Changes to an antibody Fv against a Bacteroidales DUF3791 domain-containing protein

The target was a DUF3791 domain-containing protein from Bacteroidales.

Target sequence: MSVQRKPDMQHLPPDIDRILLGGRIGIIANAIAGKLDIDSVRALELFYESETCKHLHDKTTGLYLFGDLYIAEEFLQELQKRQ

Starting Fv, with VH and VL each numbered sequentially: VH: EVQLVQSGPELKKPGASVKVSCKASGYNFLVYQMNWVRQAPGQGLEWMGWIETYSGTPTYADDFKGRFVFSLDTSVSTAYLQISSLKAEDTAVYYCERFDNPGNWGQGTLVTVSS VL: DIQVTQSPSSLSASVGDRVTITCITSTDIPKILNWYQQKPGKVPKLLISGASTLQPGVPSRFSGSGSGTDFTLTISSLQPEDVATYYCLQIYDYVLTFGQGTKVEIK

Folding the sequences together gives this model.
Amino acid sequence: MSVQRKPDMQHLPPDIDRILLGGRIGIIANAIAGKLDIDSVRALELFYESETCKHLHDKTTGLYLFGDLYIAEEFLQELQKRQ
Amino acid sequence: EVQLVQSGPELKKPGASVKVSCKASGYNFLVYQMNWVRQAPGQGLEWMGWIETYSGTPTYADDFKGRFVFSLDTSVSTAYLQISSLKAEDTAVYYCERFDNPGNWGQGTLVTVSS
Amino acid sequence: DIQVTQSPSSLSASVGDRVTITCITSTDIPKILNWYQQKPGKVPKLLISGASTLQPGVPSRFSGSGSGTDFTLTISSLQPEDVATYYCLQIYDYVLTFGQGTKVEIK
């Protein structure tokens, strides 16, 4: 059985607009999955662990003011730097 | 070069509707949200809201929930602002604006509502 | 609920004067407050983002500062080309609110 990486789901930030941000994260993960040609659940797991996701939740960064595809591209750049 | 080109001026009677277009070029339309800003004659700027160009999800400022509708046609990289049941106080210049640094503004569309 | 009070509503100063424009916000915000310049008949231009970050091509006589609820745009030495209306933009969560504007003129 594959290891469930659900601790990120348990650590979802309880911020003010969690419903709105949760919907955005799903859209972002689907965009990531398409660009990497991977499963959407795997893309979601990778995104939740990322610094991009952390910055998305941190209102002081301003990242949340940008479009979902912009944020997906920020994640992809972060991923490239780890290689 | 990033460009936002808006439709031409509109003269309308109270109770009519208007649809302002904002055609984007020079960038990937789906990457950036589109903002709408109003400026009544001799008045300041008012943020009306934005639309997520990838998802199509609009967000409206409180004063613009109702008669104001944001929409998209992504096949032609165009955002729309529709105003229904026009009132004289809707007379203003309407701007589209791509929120980024340094930001890109459309040239504005004057909508005049008079009897 | 979010209100931004910009002051003064207008000012008149001489070339070379130091000019200060203030925005007071109704809530303690992160440093996401922008400043825009709008010359007559022109579209607004972003001068300063994030309270203090000067945009490329903007003269260094412009600066921004502030924290909490008080934010300031300063023109260290007013020039004739600075005649314009200046707006702050408060960004709080998903709500963007412009100040009322400050019209700057030369005496």
């Amino acid at each position: 059985m594959s290891v469930q990486r659900k601790p990120d789901m348990q650590h979802l930030p309880p911020d003010i607009d969690r419903i709105l941000l949760g919907g955005r994260i799903g859209i972002i993960a689907n965009a990531i999955a398409g660009k990497l040609d991977i499963d959407s659940v795997r893309a979601l797991e990778l995104f939740y662990e990322s610094e991009t996701c952390k910055h998305l939740h941190d209102k002081t960064t301003g990242l949340y003011l940008f479009g979902d595809l912009y944020i997906a591209e920020e994640f992809l750049q972060e991923l490239q730097k780890r290689q | 070069e990033v460009q936002l080109v808006q439709s031409g001026p509109e003269l309308k009677k109270p109770g009519a509707s208007v649809k302002v277009s904002c055609k984007a070029s020079g960038y990937n339309f789906l990457v950036y949200q589109m903002n709408w800003v109003r400026q009544a004659p001799g008045q300041g700027l008012e943020w009306m809201g934005w639309i997520e160009t990838y998802s199509g999800t609009p967000t409206y400022a409180d004063d613009f929930k109702g008669r104001f509708v944001f929409s998209l046609d992504t096949s032609v990289s165009t955002a729309y602002l529709q105003i229904s049941s026009l009132k004289a106080e809707d007379t203003a210049v309407y701007y589209c604006e791509r929120f980024d640094n340094p930001g890109n503004w459309g040239q504005g569309t004057l909508v005049t509502v008079s009897s | 609920d979010i209100q931004v009070t910009q002051s003064p509503s207008s000012l008149s100063a001489s070339v070379g004067d130091r000019v200060t424009i203030t925005c007071i916000t109704s809530t303690d915000i992160p440093k996401i407050l922008n400043w825009y310049q709008q010359k007559p008949g022109k579209v607004p231009k972003l001068l300063i983002s994030g309270a203090s970050t000067l945009q490329p091509g903007v003269p260094s006589r412009f600066s921004g500062s502030g924290s909490g609820t008080d934010f300031t745009l300063t023109i260290s030495s007013l020039q004739p080309e600075d005649v314009a209306t200046y707006y702050c933009l408060q960004i709080y969560d998903y709500v963007l609110t412009f100040g009322q504007g400050t019209k700057v003129e030369i005496k």

Every structure and every effect on binding described here came from computation, and none was measured in an experiment.

1. The first mutant had valine in place of VH Asn28 in CDR-H1 and isoleucine in place of VH Ser55 in CDR-H2. Both old residues sat at the rim of the interface, the asparagine grazing target Leu69 and the serine grazing target Ile27 and Asp68. In the prediction, the pair seemed to hurt binding, and the starting design remained the running best. No reliable pose emerged, so there were no new contacts to inspect. Two small polar side chains had become branched and hydrophobic, which may have suited these peripheral positions poorly, but neither change could be blamed individually.

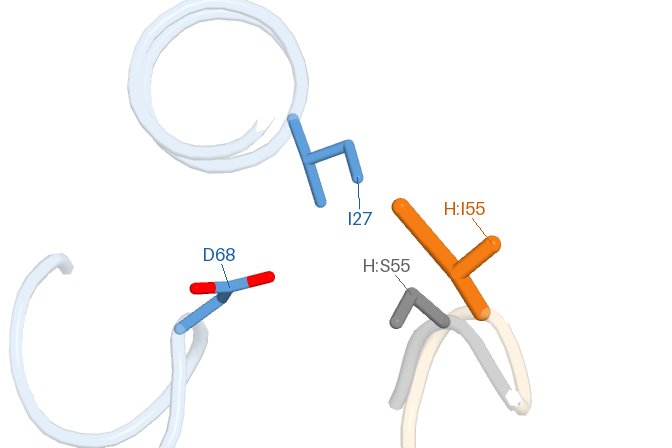
Isoleucine in place of VH Ser55, laid onto the earlier design's pose near target Ile27 and Asp68, with the old side chain gray, the new one orange and target residues blue. These views use one predicted model apiece and draw its polar contacts as dashes; the text goes by what most predictions agree on, which may be fewer bonds.

2. This mutant carried serine in place of VL Ile32 in CDR-L1 and glycine in place of VL Asp93 in CDR-L3. The isoleucine had brushed target Lys59, Thr60, Gly62, Tyr64 and Leu65. The aspartate had formed a salt bridge with target Lys59 and a backbone hydrogen bond to Tyr64, while lying close to the like charge of Asp17. Against the target, the mutant was predicted to perform better than the running best, and both changes were carried forward. Ser32 only skimmed Lys59 and Thr60, and Gly93 kept the backbone bond while shedding both the salt bridge and the repulsion. Target Tyr64 gained packing from VH Trp50 and a hydrogen bond from the backbone of VL Ile91. VH Val31 traded its packing on target Leu69 for a backbone bond with Gly67, and VH Gln33 lost its bond to the target Leu65 backbone. The smaller residues may have let the Fv settle around Tyr64, and relief from Asp17 may have helped, though the two changes were not separated.

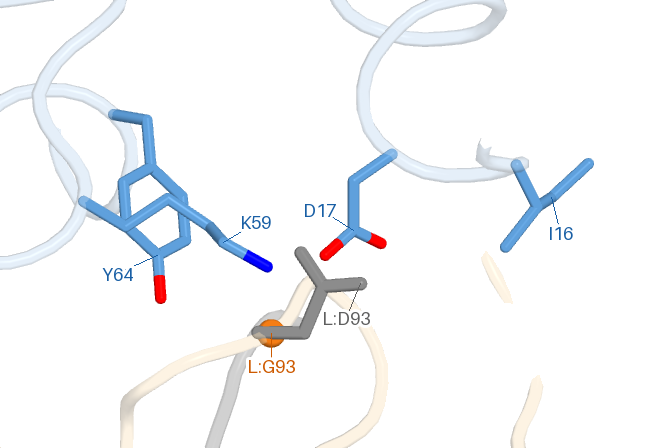
Glycine in place of VL Asp93, with target Ile16, Asp17, Lys59 and Tyr64.

3. Next came tryptophan in place of VH Phe99, a CDR-H3 residue that had packed against target Leu65 and Phe66. By the model's reckoning, this mutant was a far stronger binder than the running best, and the tryptophan was kept. It lay against the same target residues, so the gain did not come from new partners. More likely the broader indole ring covered this hydrophobic patch more completely than the phenyl ring had.

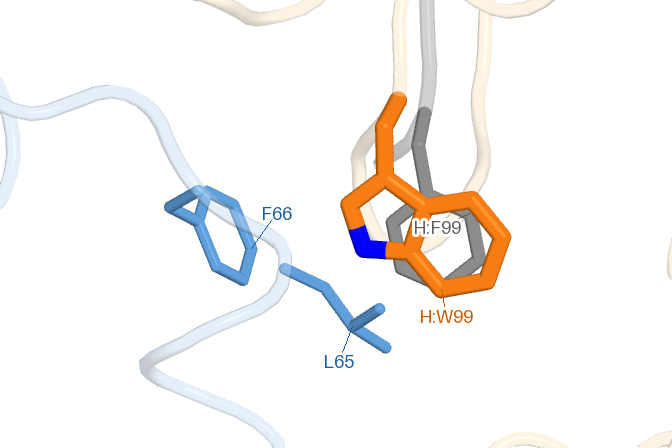
Tryptophan in place of VH Phe99, with target Leu65 and Phe66.

4. This mutant had serine in place of VH Tyr54 in CDR-H2, where the ring had rested on target Ile27 and Leu69. The change appeared to impair predicted binding and was dropped. Serine still met Leu69 but no longer packed on Ile27. The tyrosine had spanned nonpolar side chains from two helical stretches of the target, and a short polar residue was probably unable to cover both.

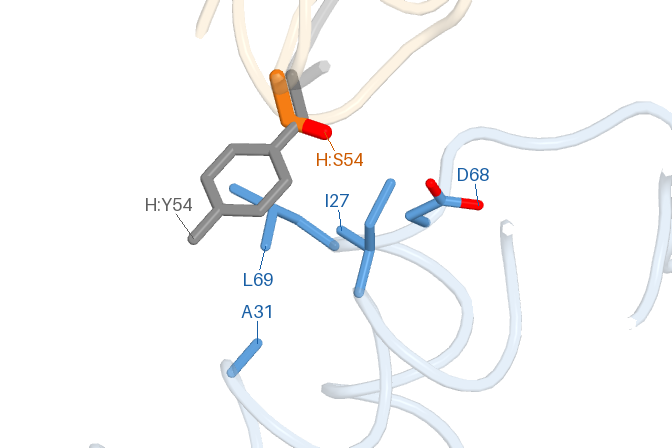
Serine in place of VH Tyr54, with target Ile27, Ala31, Asp68 and Leu69.

5. Here the changes were alanine in place of VH Tyr32 in CDR-H1 and phenylalanine in place of VL Tyr94 in CDR-L3. Tyr32 had packed on target Phe66 and Tyr70, while Tyr94 had lain against target Asp17, Leu20 and Tyr64 and hydrogen-bonded to Arg24. With both engineered in, the Fv was expected to be a much looser partner for the target, and neither was retained. The complex could not be modelled with confidence. Alanine removed a ring from an aromatic cluster, and phenylalanine removed the hydroxyl that presumably bonded to Arg24. Either loss could have contributed.

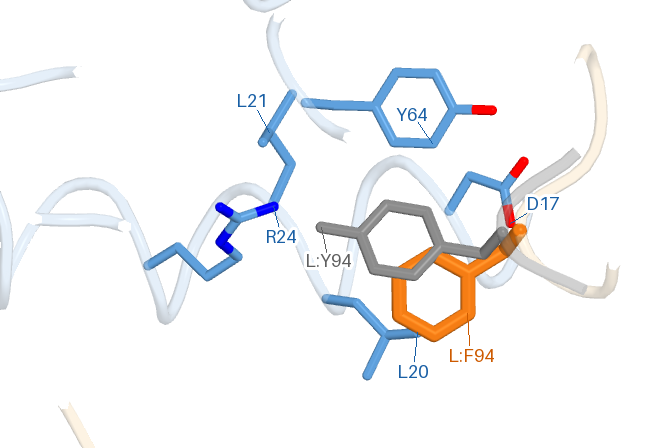
Phenylalanine in place of VL Tyr94, laid onto the earlier design's pose with target Asp17, Leu20, Leu21, Arg24 and Tyr64.

6. The next mutant had only leucine in place of VH Tyr32, the residue lying against target Phe66 and Tyr70. In the model it looked like a much worse binder than the running best, so the tyrosine stayed. Again there was no trustworthy pose. Leucine is hydrophobic and fairly large, so general greasiness seemed insufficient here, and the target's rings probably favored a flat aromatic partner. This also suggested that the alanine alone could have accounted for the previous result, leaving the value of the VL Tyr94 hydroxyl unsettled.

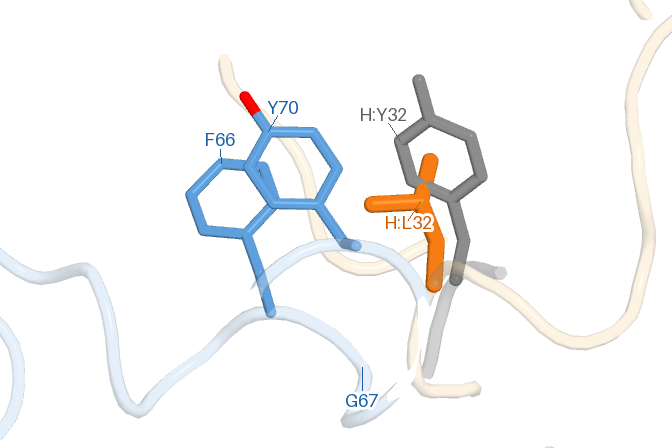
Leucine in place of VH Tyr32, laid onto the earlier design's pose with target Phe66, Gly67 and Tyr70.

7. Methionine was then tried in place of VH Trp99, which had covered target Leu65 and Phe66. The computed effect on binding was sharply unfavorable, and the tryptophan remained. Methionine held on to Phe66 and made a backbone-to-backbone hydrogen bond with target Gly67, but it lost Leu65 and the pose shifted. VH Gln33 came off Gly67, while VL Tyr94 gave up target Leu20 and its bond to Arg24 and picked up packing on Lys59. With tryptophan ahead of both phenylalanine and methionine, the likely requirement was a broad, rigid surface that held the Fv in register on this patch.

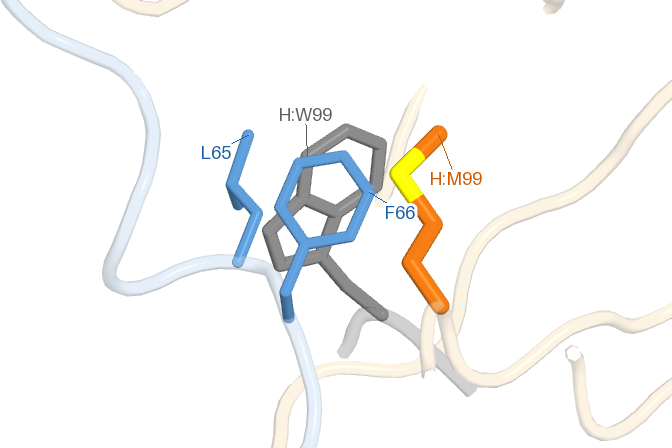
Methionine in place of VH Trp99, with the old binder laid onto the new pose beside target Leu65 and Phe66.

8. This mutant combined histidine in place of VH Gln33 in CDR-H1 with aspartate in place of VH Glu52 in CDR-H2. The glutamine had packed on target Phe66 and Gly67 and bonded to the Phe66 backbone. The glutamate had formed a salt bridge with target Arg24, packed on Gly67 and Asp68, and bonded to the Asp68 backbone despite the nearby like charge. The mutant was predicted to outperform the running best, and both changes were adopted. His33 kept the glutamine's contacts and added packing on target Leu65 and a hydrogen bond to its backbone. The shorter Asp52 lost the salt bridge but kept everything else, including the close approach of like charges, and VH Val31 regained target Leu69. A ring able both to pack and to hydrogen-bond plausibly suited this exposed stretch of main chain, although the credit belonged to the pair.

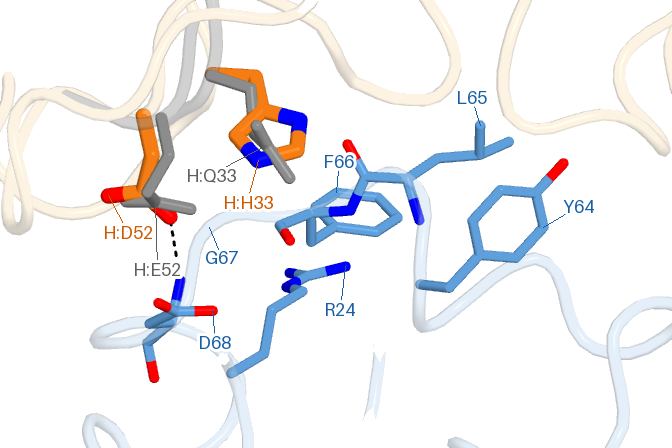
Histidine in place of VH Gln33 and aspartate in place of VH Glu52, with target Arg24, Tyr64, Leu65, Phe66, Gly67 and Asp68.

9. Next was lysine in place of VL Tyr92 in CDR-L3. The tyrosine had packed against target Lys59, and its backbone had hydrogen-bonded to Tyr64. By the model's estimate, the mutant was a far weaker binder than the running best, and it was set aside. The lysine lost both interactions and made only glancing contact with Tyr64, and VL Tyr94 lost its bond to target Arg24. A ring can lie comfortably along a lysine side chain, whereas a second positive charge was probably unwelcome beside Lys59.

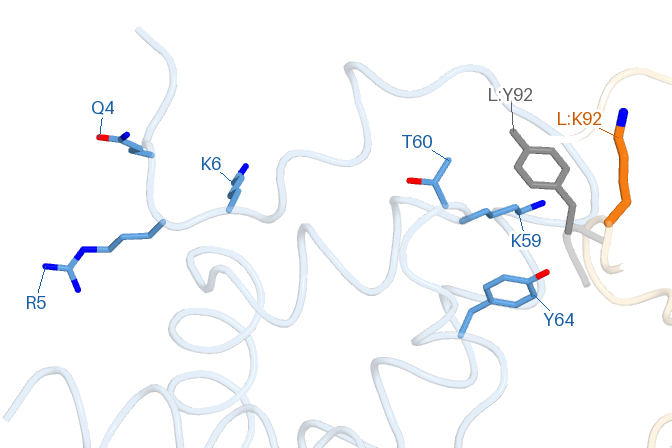
Lysine in place of VL Tyr92, with target Gln4, Arg5, Lys6, Lys59, Thr60 and Tyr64.

10. This mutant had arginine in place of VH Tyr54 and phenylalanine in place of VL Tyr92. In the running best, Tyr54 packed on target Ile27, Ala31 and Leu69, and Tyr92 lay on target Lys59 with its backbone bonded to Tyr64. Together the changes appeared to impair modelled binding severely, and both were discarded. The prediction offered no dependable pose. Placing a charge on a nonpolar patch seemed the likelier cause, in keeping with the result for serine at VH 54, but a cost from losing the VL Tyr92 hydroxyl could not be excluded.

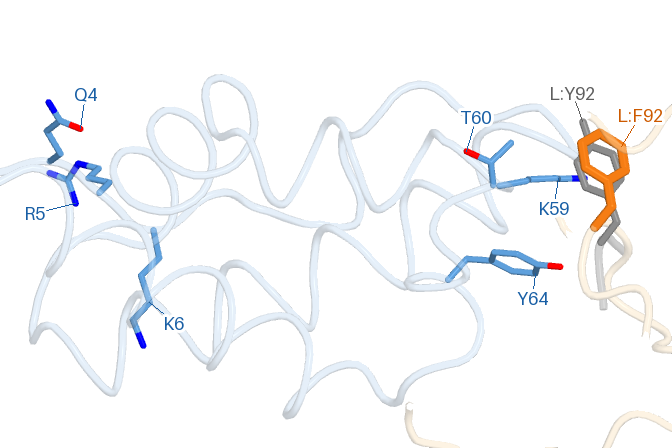
Phenylalanine in place of VL Tyr92, with target Gln4, Arg5, Lys6, Lys59, Thr60 and Tyr64.

11. Phenylalanine was tried in place of VL Ile91, a CDR-L3 residue that had packed on target Leu65 and bonded through its backbone to Tyr64. The target was predicted to find this mutant a much looser partner, and the isoleucine stayed. Phenylalanine made the same interactions, so the contacts did not explain the drop. One possibility was that the ring fitted poorly in the space around Leu65, which several binder side chains already shared.

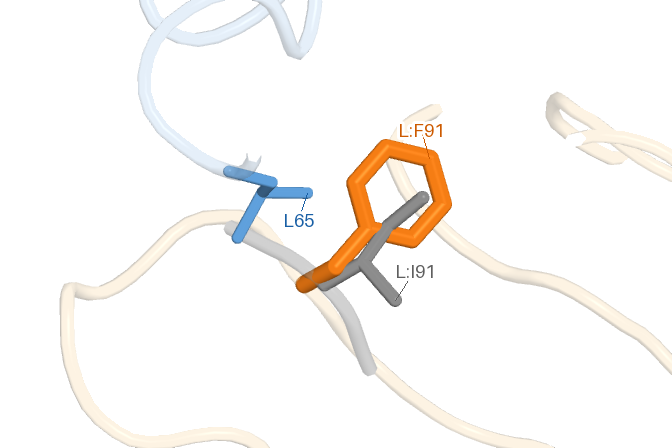
Phenylalanine in place of VL Ile91, with target Leu65.

12. This mutant had arginine in place of VH His33, which had packed along target Leu65, Phe66 and Gly67 and bonded to the backbones of Leu65 and Phe66. In the prediction it looked like neither a better nor a worse binder than the running best, and the histidine was left in place. Arginine kept the packing and the Leu65 bond, but lost the Phe66 bond and brought its charge close to target Arg24. VH Tyr32 came off target Phe66, VH Trp50 came off Tyr64, and VL Tyr94 lost its bond to Arg24. The contacts did not show why these losses cost so little. Perhaps a side chain that could still pack and donate a hydrogen bond met the main need at this position.

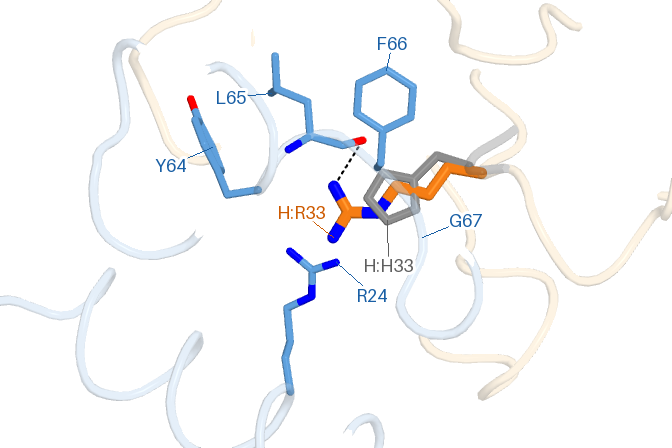
Arginine in place of VH His33, with target Arg24, Tyr64, Leu65, Phe66 and Gly67.

13. The changes here were phenylalanine in place of VH His33 and valine in place of VL Leu96 in CDR-L3. The histidine had packed and hydrogen-bonded along the target stretch from Leu65 to Gly67, and the leucine had packed on Leu65. The combination seemed to hurt computed binding and was not kept. Phe33 retained the packing and, like VL Tyr94, now also pressed on target Arg24, but it could not hydrogen-bond to the main chain. Val96 scarcely reached Leu65, and target Tyr64 lost both its packing with VH Trp50 and its bond from the VL Tyr92 backbone. Glutamine, histidine and arginine had all offered a hydrogen bond donor at VH 33, so its absence was a reasonable suspect, as was the shorter side chain at VL 96.

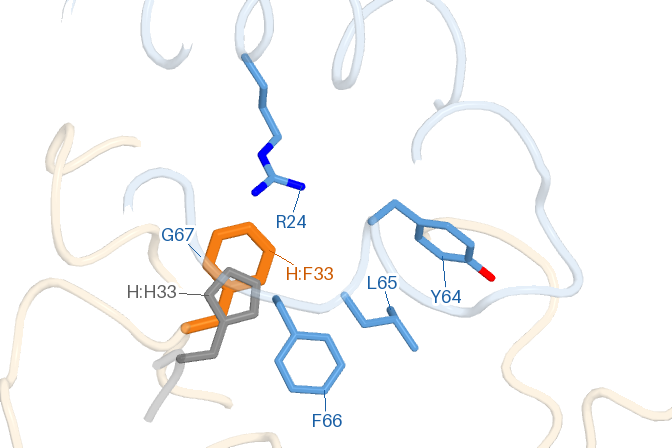
Phenylalanine in place of VH His33, with target Arg24, Tyr64, Leu65, Phe66 and Gly67.

14. This mutant carried threonine in place of VH Asp52 and isoleucine in place of VL Ser32, restoring the original residue there. The aspartate had packed on target Gly67 and Asp68 and bonded to the Asp68 backbone, with the two acids close together. The serine had lightly touched target Lys59 and Thr60. The mutant was predicted to perform far worse than the running best, which again stood. No convincing pose was obtained. Threonine removed the like charge but may have been unable to make the backbone bond that both glutamate and aspartate had made. Alternatively, the returning isoleucine may have crowded the arrangement around target Tyr64.

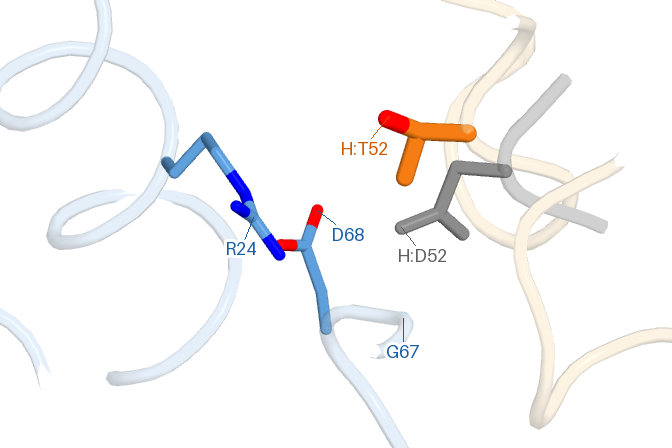
Threonine in place of VH Asp52, with target Arg24, Gly67 and Asp68.

15. Tryptophan was introduced in place of both VL Tyr92 and VL Leu96. The tyrosine had packed on target Lys59 and bonded through its backbone to Tyr64, and the leucine had rested on target Leu65. The model judged this mutant a weaker binder than the running best, and neither change was kept. Trp92 packed on Lys59 and Thr60 but lost the Tyr64 bond, while Trp96 still met Leu65. VH His33 lost its packing on target Leu65 and its bond to the Phe66 backbone, and VH Trp50 came away from Tyr64. The added bulk probably displaced neighbouring contacts, though the share due to each tryptophan was unknown.

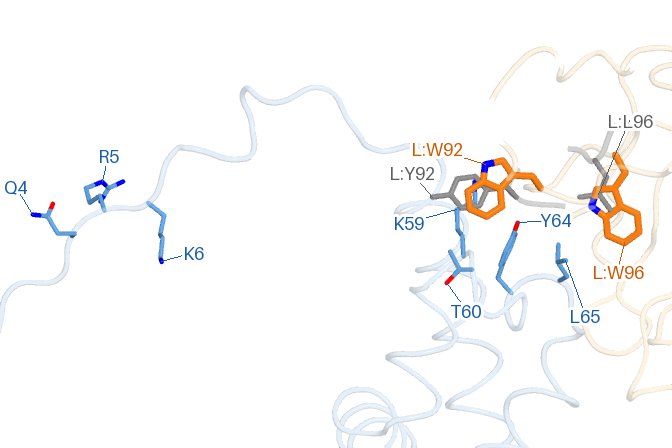
Tryptophan in place of VL Tyr92 and VL Leu96, with target Gln4, Arg5, Lys6, Lys59, Thr60, Tyr64 and Leu65.

The best design overall was mutant 8, which carried VH His33, Asp52 and Trp99 together with VL Ser32 and Gly93. It was predicted to bind far better than the starting Fv, and its interface was modelled with confidence.

Final sequence: VH: EVQLVQSGPELKKPGASVKVSCKASGYNFLVYHMNWVRQAPGQGLEWMGWIDTYSGTPTYADDFKGRFVFSLDTSVSTAYLQISSLKAEDTAVYYCERWDNPGNWGQGTLVTVSS VL: DIQVTQSPSSLSASVGDRVTITCITSTDIPKSLNWYQQKPGKVPKLLISGASTLQPGVPSRFSGSGSGTDFTLTISSLQPEDVATYYCLQIYGYVLTFGQGTKVEIK

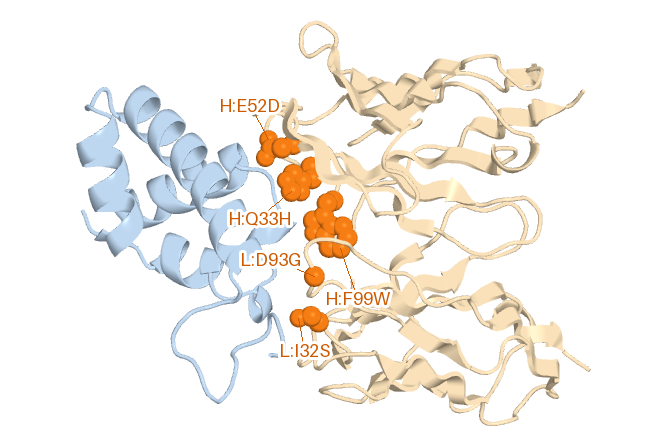
The whole final complex, with the target pale blue, the binder pale orange and the side chains that differ from the start shown as orange spheres.

The predictions favored a binder built around the target stretch from Tyr64 to Tyr70. The clearest preference was for a broad aromatic at VH 99, with tryptophan covering target Leu65 and Phe66. Tyrosine was favored at VH 32, against target Phe66 and Tyr70, and at VH 54, across target Ile27, Ala31 and Leu69. The target's exposed main chain seemed to suit polar partners: histidine or arginine at VH 33, and an acid at VH 52 bonded to the Asp68 backbone.

In VL, the predictions favored medium-sized aliphatic residues at 91 and 96 around target Leu65, tyrosine at 92 against Lys59, and the small pair Ser32 and Gly93. The backbones of VL 91 to 93 bonded to target Tyr64, which was also flanked by VH Trp50 and VL Tyr94. The preferences at VH 52 and at VL 32, 93 and 96 rested on paired changes and were less certain.

The changes to avoid, on these predictions, were exchanging the VH aromatics at 32, 54 or 99 for non-aromatic residues, placing a positive charge beside target Lys59, and crowding larger rings into CDR-L3. The starting salt bridges to target Lys59 and Arg24 both disappeared in mutants with better predicted binding, which suggested that close packing and backbone hydrogen bonds counted for more on this surface than charge pairing.